# Minibinder variants against a Pectobacterium parmentieri acetyltransferase

The binder covers an exposed strand edge and the adjoining sheet face of an acetyltransferase from Pectobacterium parmentieri. In the 85-residue starting design, the first strand pairs with that edge, while two helices lie against the sheet and nearby loops. All structures and outcomes here are computed predictions, not laboratory measurements.

Target sequence: MLSYGRTYITCESTGQAIGFIYLHDGHMEALFIYPDYHGQGVGKALVKIALSQYSRLTTDVNEQNTQAVGFYERIGFERVGRSEVDSQGRPYPLIHLRFRQH

Starting binder: SRRLIIALDVATGEIRVVDAKTGEPVKMTYGEQIEFLISVLKKLLAIFENEDRKNGANPNPDIQRTIKELRQAIAVGKDLRRANQ

Folding the sequences together gives this model.
Amino acid sequence: MLSYGRTYITCESTGQAIGFIYLHDGHMEALFIYPDYHGQGVGKALVKIALSQYSRLTTDVNEQNTQAVGFYERIGFERVGRSEVDSQGRPYPLIHLRFRQH
Amino acid sequence: SRRLIIALDVATGEIRVVDAKTGEPVKMTYGEQIEFLISVLKKLLAIFENEDRKNGANPNPDIQRTIKELRQAIAVGKDLRRANQ
């Protein structure tokens, strides 16, 4: 099974990476921002790029990661489901999020 | 400092480097953009590989998946380099 995705990387002109987002068919597989760059709107900017590419955007977040859940809700995602285990079957519940359509 | 966005479509091998603020293409040749992508991806990979090593016998699947994705992206970059030379 072939996996197709798009990657957007934010970096300094020197090549220092700041963060990145990995997308597969409108699902955000990864969103990473270096801790030194938290609170600067980098995550929001990367998600905005994803929204320009996909009419429907989804992601999954560990329930215990309340900071990430809060981040997604603040920028317009809504909870649409919950799984008791993560993608590897471990007992770490996931919150399923989808960008709100208006 | 000036911030840039590297856009890579893994399926098509399309690459663009743009100014993060304006969205305008940077003044780099296509070959320079390829080398910039590879350089940035390798630095990211090294960080995630170090985190994976610190985990030892207790692997983090999210870190391991990210490593796989970064290696795939680097392979695309190297294919672009070969095609461009």

Each step makes one or two replacements in the incumbent, the best binder so far, and is compared with it.

## 1. L41R

Our model estimates that L41R greatly diminishes binding. In the binder's first helix, L41 rests against target I9, whereas arginine finds no stable partner. The pose shifts, and binder D9 loses its salt bridge to target R6. A charged side chain probably suits this nonpolar spot poorly. The starting design stays.

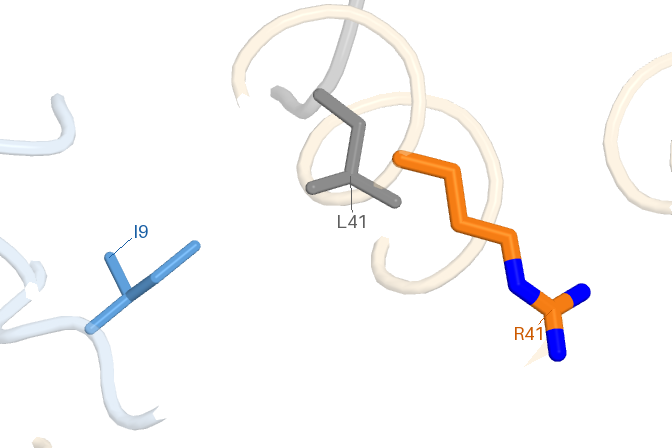
L41R beside target I9, with the old side chain in gray, the new one in orange and the target in blue. In every panel, a dashed line is a polar contact in that particular model; the text goes by what most predictions agree on, which may be fewer bonds.

## 2. L8M and D9L

With L8M and D9L, predicted binding ends up far worse, and both are dropped. In the incumbent's first strand, L8 shares a backbone hydrogen bond with target T7, and D9 forms a salt bridge with target R6. The variant cannot be placed reliably, so its contacts cannot tell us which replacement is responsible.

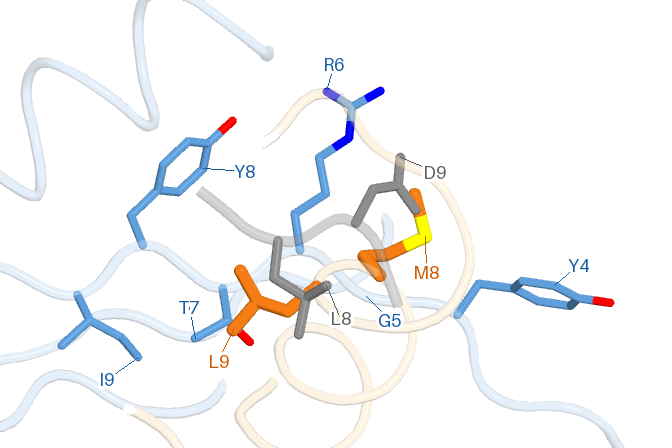
L8M and D9L, laid onto the incumbent's pose, alongside target Y4 through I9.

## 3. I6Q

Against the incumbent, I6Q is predicted to make a much poorer binder, and isoleucine stays. Binder I6 pairs its backbone with target I9 and nestles against target I9 and C11. No dependable pose emerges with glutamine. Its amide would plausibly be costly to bury between these nonpolar side chains.

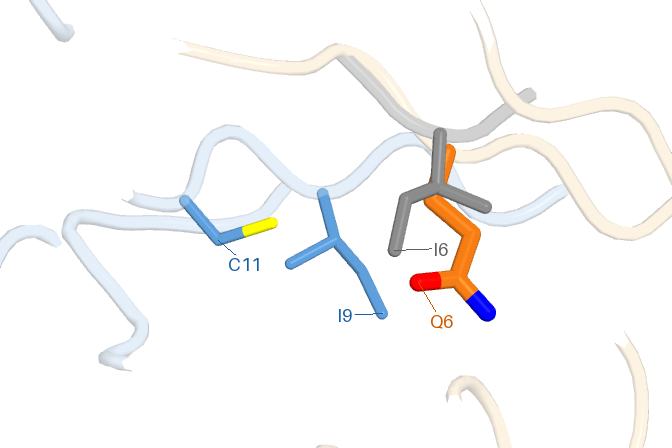
I6Q with target I9 and C11.

## 4. L8Y and L44N

The modelled outcome of L8Y with L44N is a less stable complex, so neither is kept. Binder Y8 retains the backbone bond to target T7 and adds packing there. In the first helix, L44 touches target A17 and F20; asparagine keeps F20 but trades A17 for contact and a hydrogen bond with target Y34. Lost hydrophobic bulk may outweigh that bond, though the replacements are not tested separately.

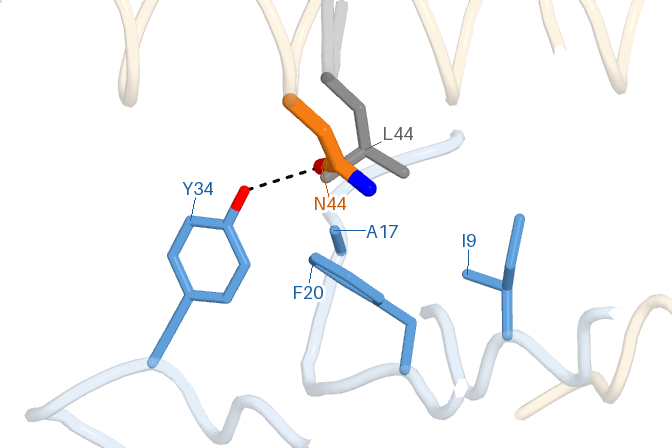
L44N among target I9, A17, F20 and Y34.

## 5. D9N

In silico, D9N should leave affinity about the same, and aspartate stays. Asparagine still lies against target R6 but cannot form the salt bridge, while binder L8 gains packing with target T7. The charge pair seems dispensable, so its loss alone is unlikely to explain step 2.

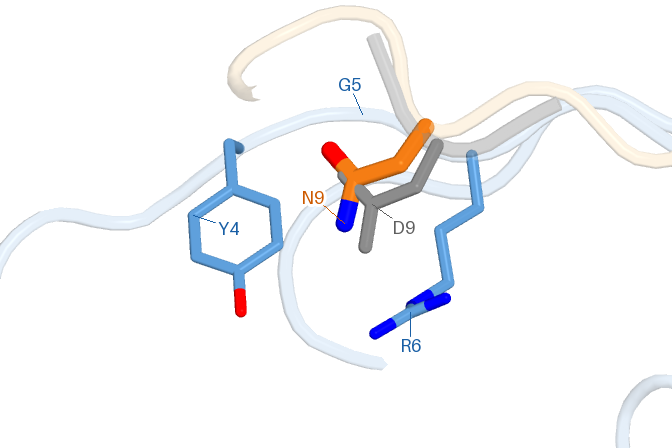
D9N near target Y4, G5 and R6.

## 6. F48V

Our model estimates that F48V boosts binding, making this variant the incumbent. From the first helix, phenylalanine reaches target F20 and F32, whereas valine touches only F32. Binder V40 exchanges target I9 for C11 and A17, and binder R2 gains packing with target S13. The smaller side chain may let the helix settle more comfortably on the sheet.

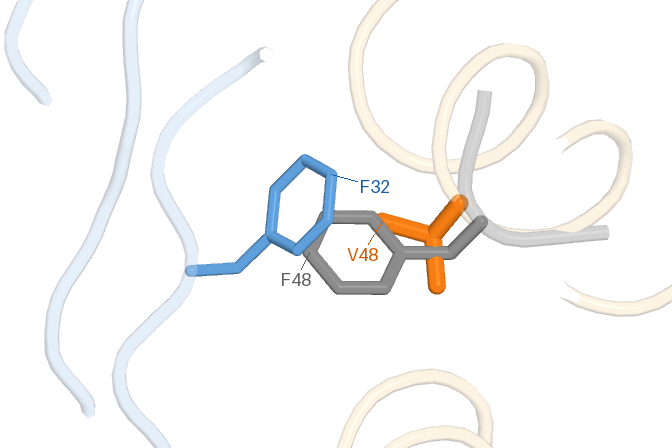
F48V beside target F32, with the old binder laid onto the new pose.

## 7. D62E

As for D62E, the binder is expected to bind about as well as before. In the incumbent's second helix, D62 hydrogen-bonds to target N62 and N65. Glutamate keeps bonds to both, suggesting that the site accepts a carboxylate on a slightly longer arm. Aspartate is retained.

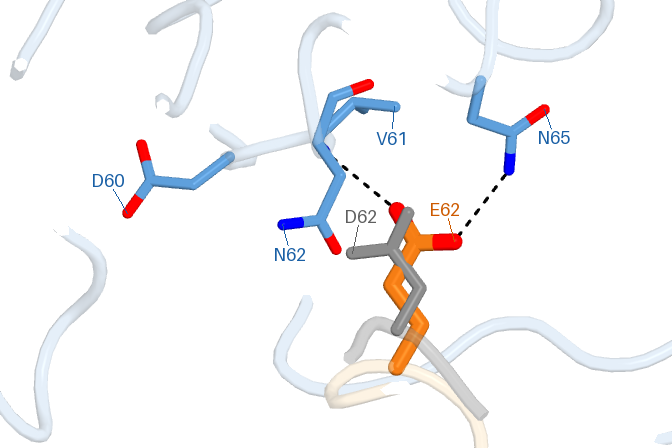
D62E with target D60, V61, N62 and N65.

## 8. V48M

Relative to the incumbent, V48M is predicted to give a poorer binder, so valine stays. Methionine still meets target F32, but binder L44 loses target G19 and binder I47 loses target F32. Together with step 6, this suggests that larger side chains here hinder the seating of neighbouring helix residues.

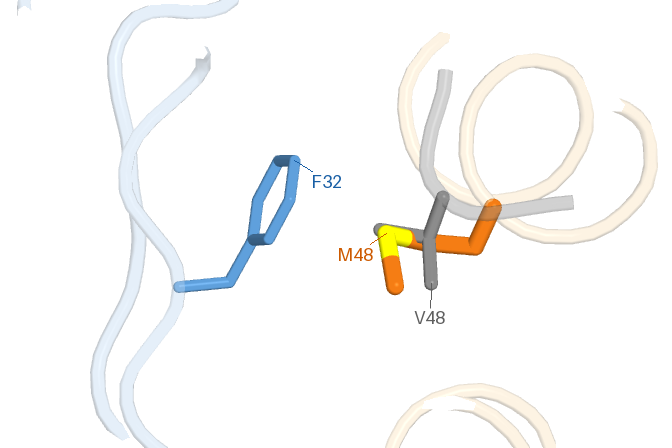
V48M beside target F32.

## 9. D62L

The computed effect of D62L is to destabilize the complex, and it is discarded. Leucine only grazes target N62 and gives up aspartate's hydrogen bonds to target N62 and N65. A new salt bridge between binder R65 and target E29 apparently does not compensate. These asparagines seem to favor a polar partner.

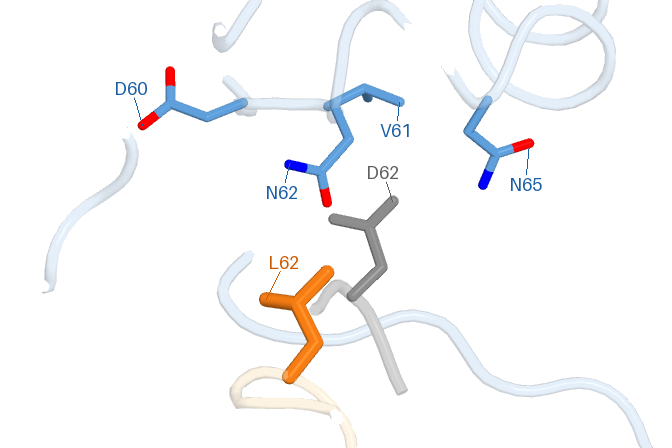
D62L with target D60, V61, N62 and N65.

## 10. T66S

Compared with the incumbent, T66S comes out better in the prediction and is carried forward. In the second helix, threonine contacts target F20 and F32, while serine keeps only F20. Farther away, binder R3 gains target Y37. Removing a methyl group may ease crowding by the aromatic rings, but the contacts do not clearly explain the gain.

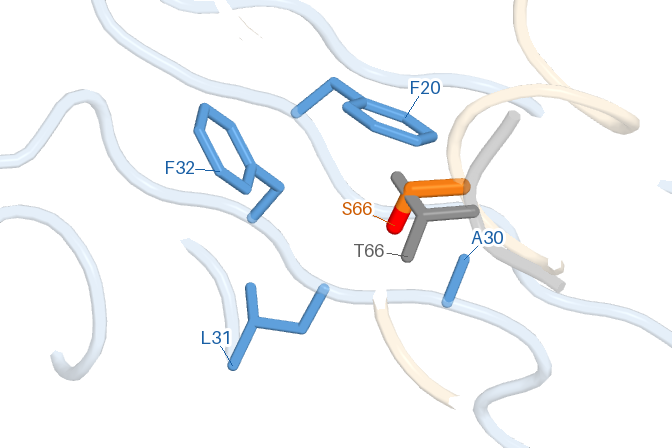
T66S among target F20, A30, L31 and F32.

## 11. E69I

In silico, E69I should not appreciably alter affinity. Glutamate in the second helix lies against target Y22 and A30, and isoleucine against target Y22 and E29. Binder V10 also picks up target S3. One set of packing contacts appears to be worth about as much as the other, and the incumbent stands.

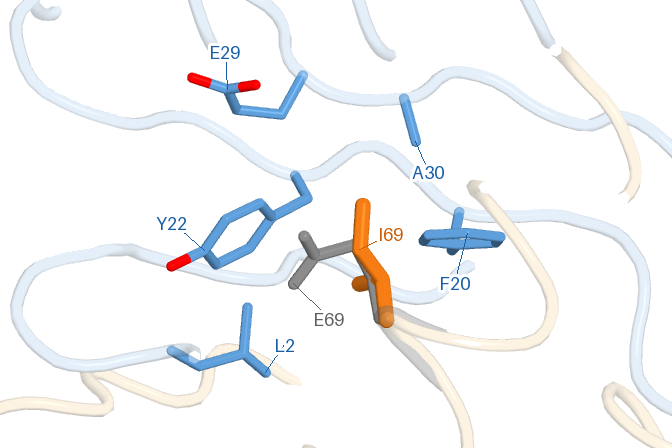
E69I with target L2, F20, Y22, E29 and A30.

## 12. K43Y and D62R

Our model estimates that K43Y with D62R diminishes binding, and neither is kept. In the first helix, K43 only skims the target, while tyrosine leans on target Q16 and A17. Arginine exchanges aspartate's bonds to target N62 and N65 for one to the backbone of target D60. Losing those bonds is a plausible cause, as in step 9, but tyrosine may also contribute.

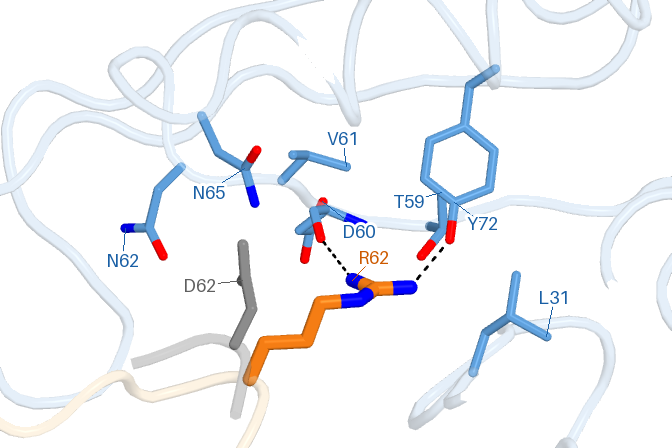
D62R near target D60, V61, N62 and N65.

## 13. L44E

With L44E, modelled binding ends up far worse, and leucine stays. In the incumbent, L44 sits among target A17, G19, F20 and F32. Glutamate keeps only A17 of these and hydrogen-bonds to target Y34, while binder I47 and E51 both lose target F32. As with asparagine in step 4, a polar bond seems a poor substitute for filling this hydrophobic patch.

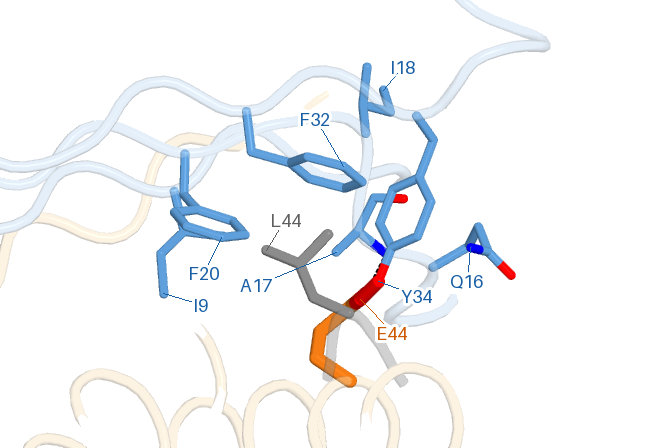
L44E among target A17, F20, F32 and Y34.

## 14. R65Q

Against the incumbent, R65Q is predicted to leave binding essentially unchanged and is not adopted. From the second helix, arginine merely brushes target E29 and D60, and glutamine is similarly loose beside target E29 and A30. Neither seems to contribute much in this pose.

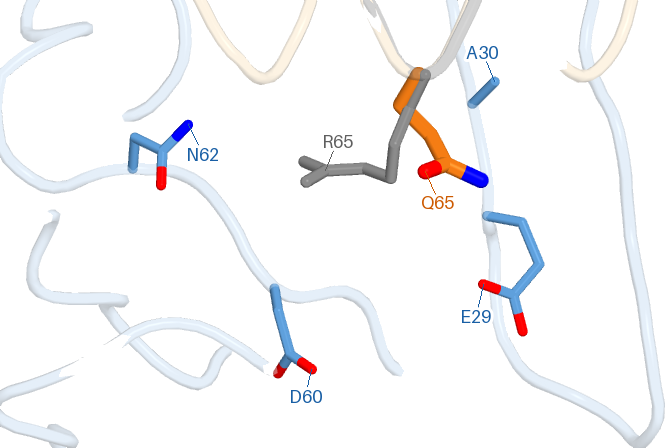
R65Q near target E29, A30, D60 and N62.

## 15. E69I and A73L

The predicted outcome of E69I with A73L is a more stable complex, and both enter the incumbent. Binder position 69 again keeps target Y22 and trades A30 for E29. One helical turn along, A73 has no lasting contact, but leucine reaches target L2, T7 and Y22. Because E69I alone is neutral in step 11, the added leucine packing probably drives the gain, perhaps with help from isoleucine.

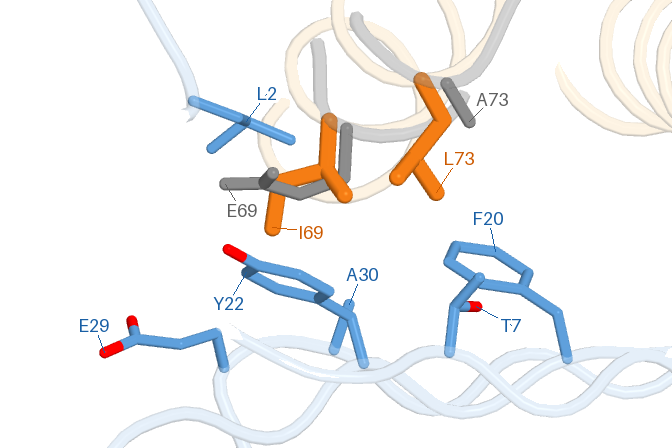
E69I and A73L with target L2, T7, F20, Y22, E29 and A30.

## 16. A11K and Q72A

Set beside the incumbent, A11K with Q72A is computed to be roughly equivalent, and neither is retained. Binder loop position 11 touches target Y4 as either alanine or lysine. In the second helix, position 72 still meets target L2 after shortening. These contacts appear to need little more than an alanine.

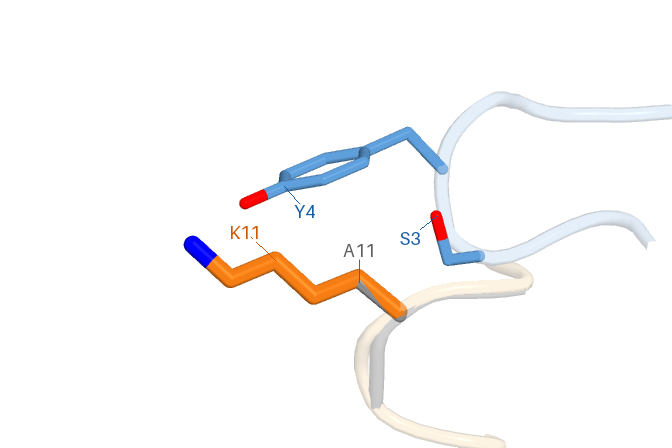
A11K beside target S3 and Y4.

## 17. R2P and E51Q

In silico, R2P with E51Q should leave affinity much as it is, so the incumbent remains. Proline preserves arginine's packing and backbone bond with target S13, presumably through its carbonyl, since it has no backbone NH. In the first helix, glutamine touches target F32 and P35 just as glutamate does. Neither original charge looks essential.

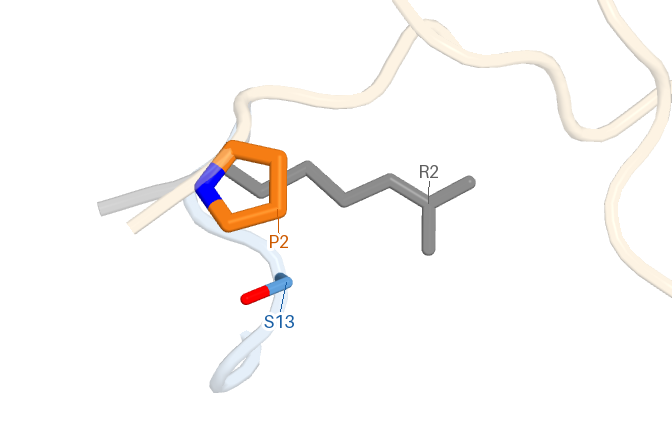
R2P beside target S13.

## 18. A11E

Our model estimates that A11E makes little difference to binding, and alanine stays. Glutamate keeps the contact with target Y4. Elsewhere, binder R65 loses its salt bridge and hydrogen bond to target E29, while binder I63 gains target F32. Alongside step 16, this suggests that position 11 tolerates either charge.

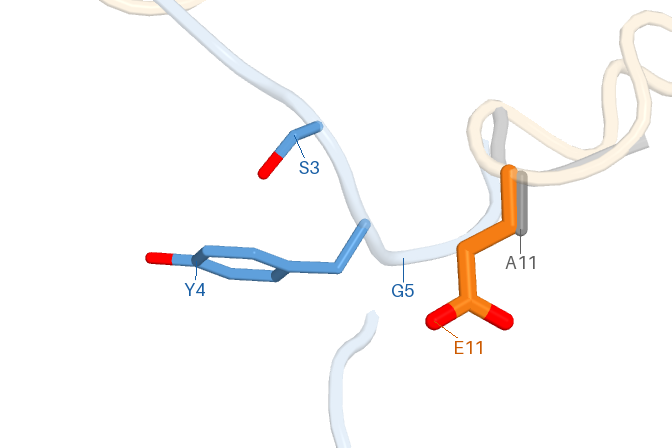
A11E near target S3, Y4 and G5.

## The best design

The best design overall comes from step 15 and carries F48V, T66S, E69I and A73L. It is predicted to bind far better than the start, with a confidently modelled interface.

Final binder: SRRLIIALDVATGEIRVVDAKTGEPVKMTYGEQIEFLISVLKKLLAIVENEDRKNGANPNPDIQRSIKILRQLIAVGKDLRRANQ

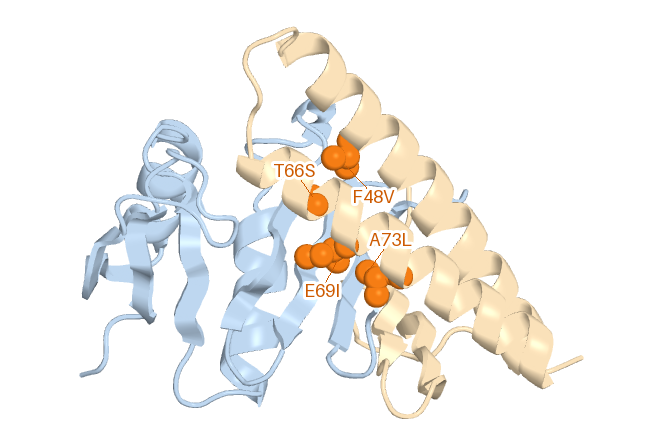
The whole final complex, with the target in pale blue, the binder in pale orange and side chains that differ from the start as orange spheres.

## What this target wants from a binder

The predictions favor backbone pairing from binder positions 2, 4, 6, 8 and 10 to target S13, C11, I9, T7 and G5, backed by hydrophobic side chains. Binder I6 and L41 cover target I9, and binder L44 fills the patch around target A17, F20 and F32. Binder L73, in the company of I69, extends the packing to target L2, T7 and Y22.

Beside target F32 and F20, the predictions prefer compact residues: valine at binder position 48 and serine at 66. At binder position 62 they favor aspartate or glutamate, which can hydrogen-bond to target N62 and N65. Binder positions 2, 11, 51, 65 and 72 appear tolerant of the replacements tried.

The predictions argue against polar or charged side chains at binder positions 6, 41 and 44, extra bulk at 48, loss of the carboxylate at 62, and the combination of L8M with D9L.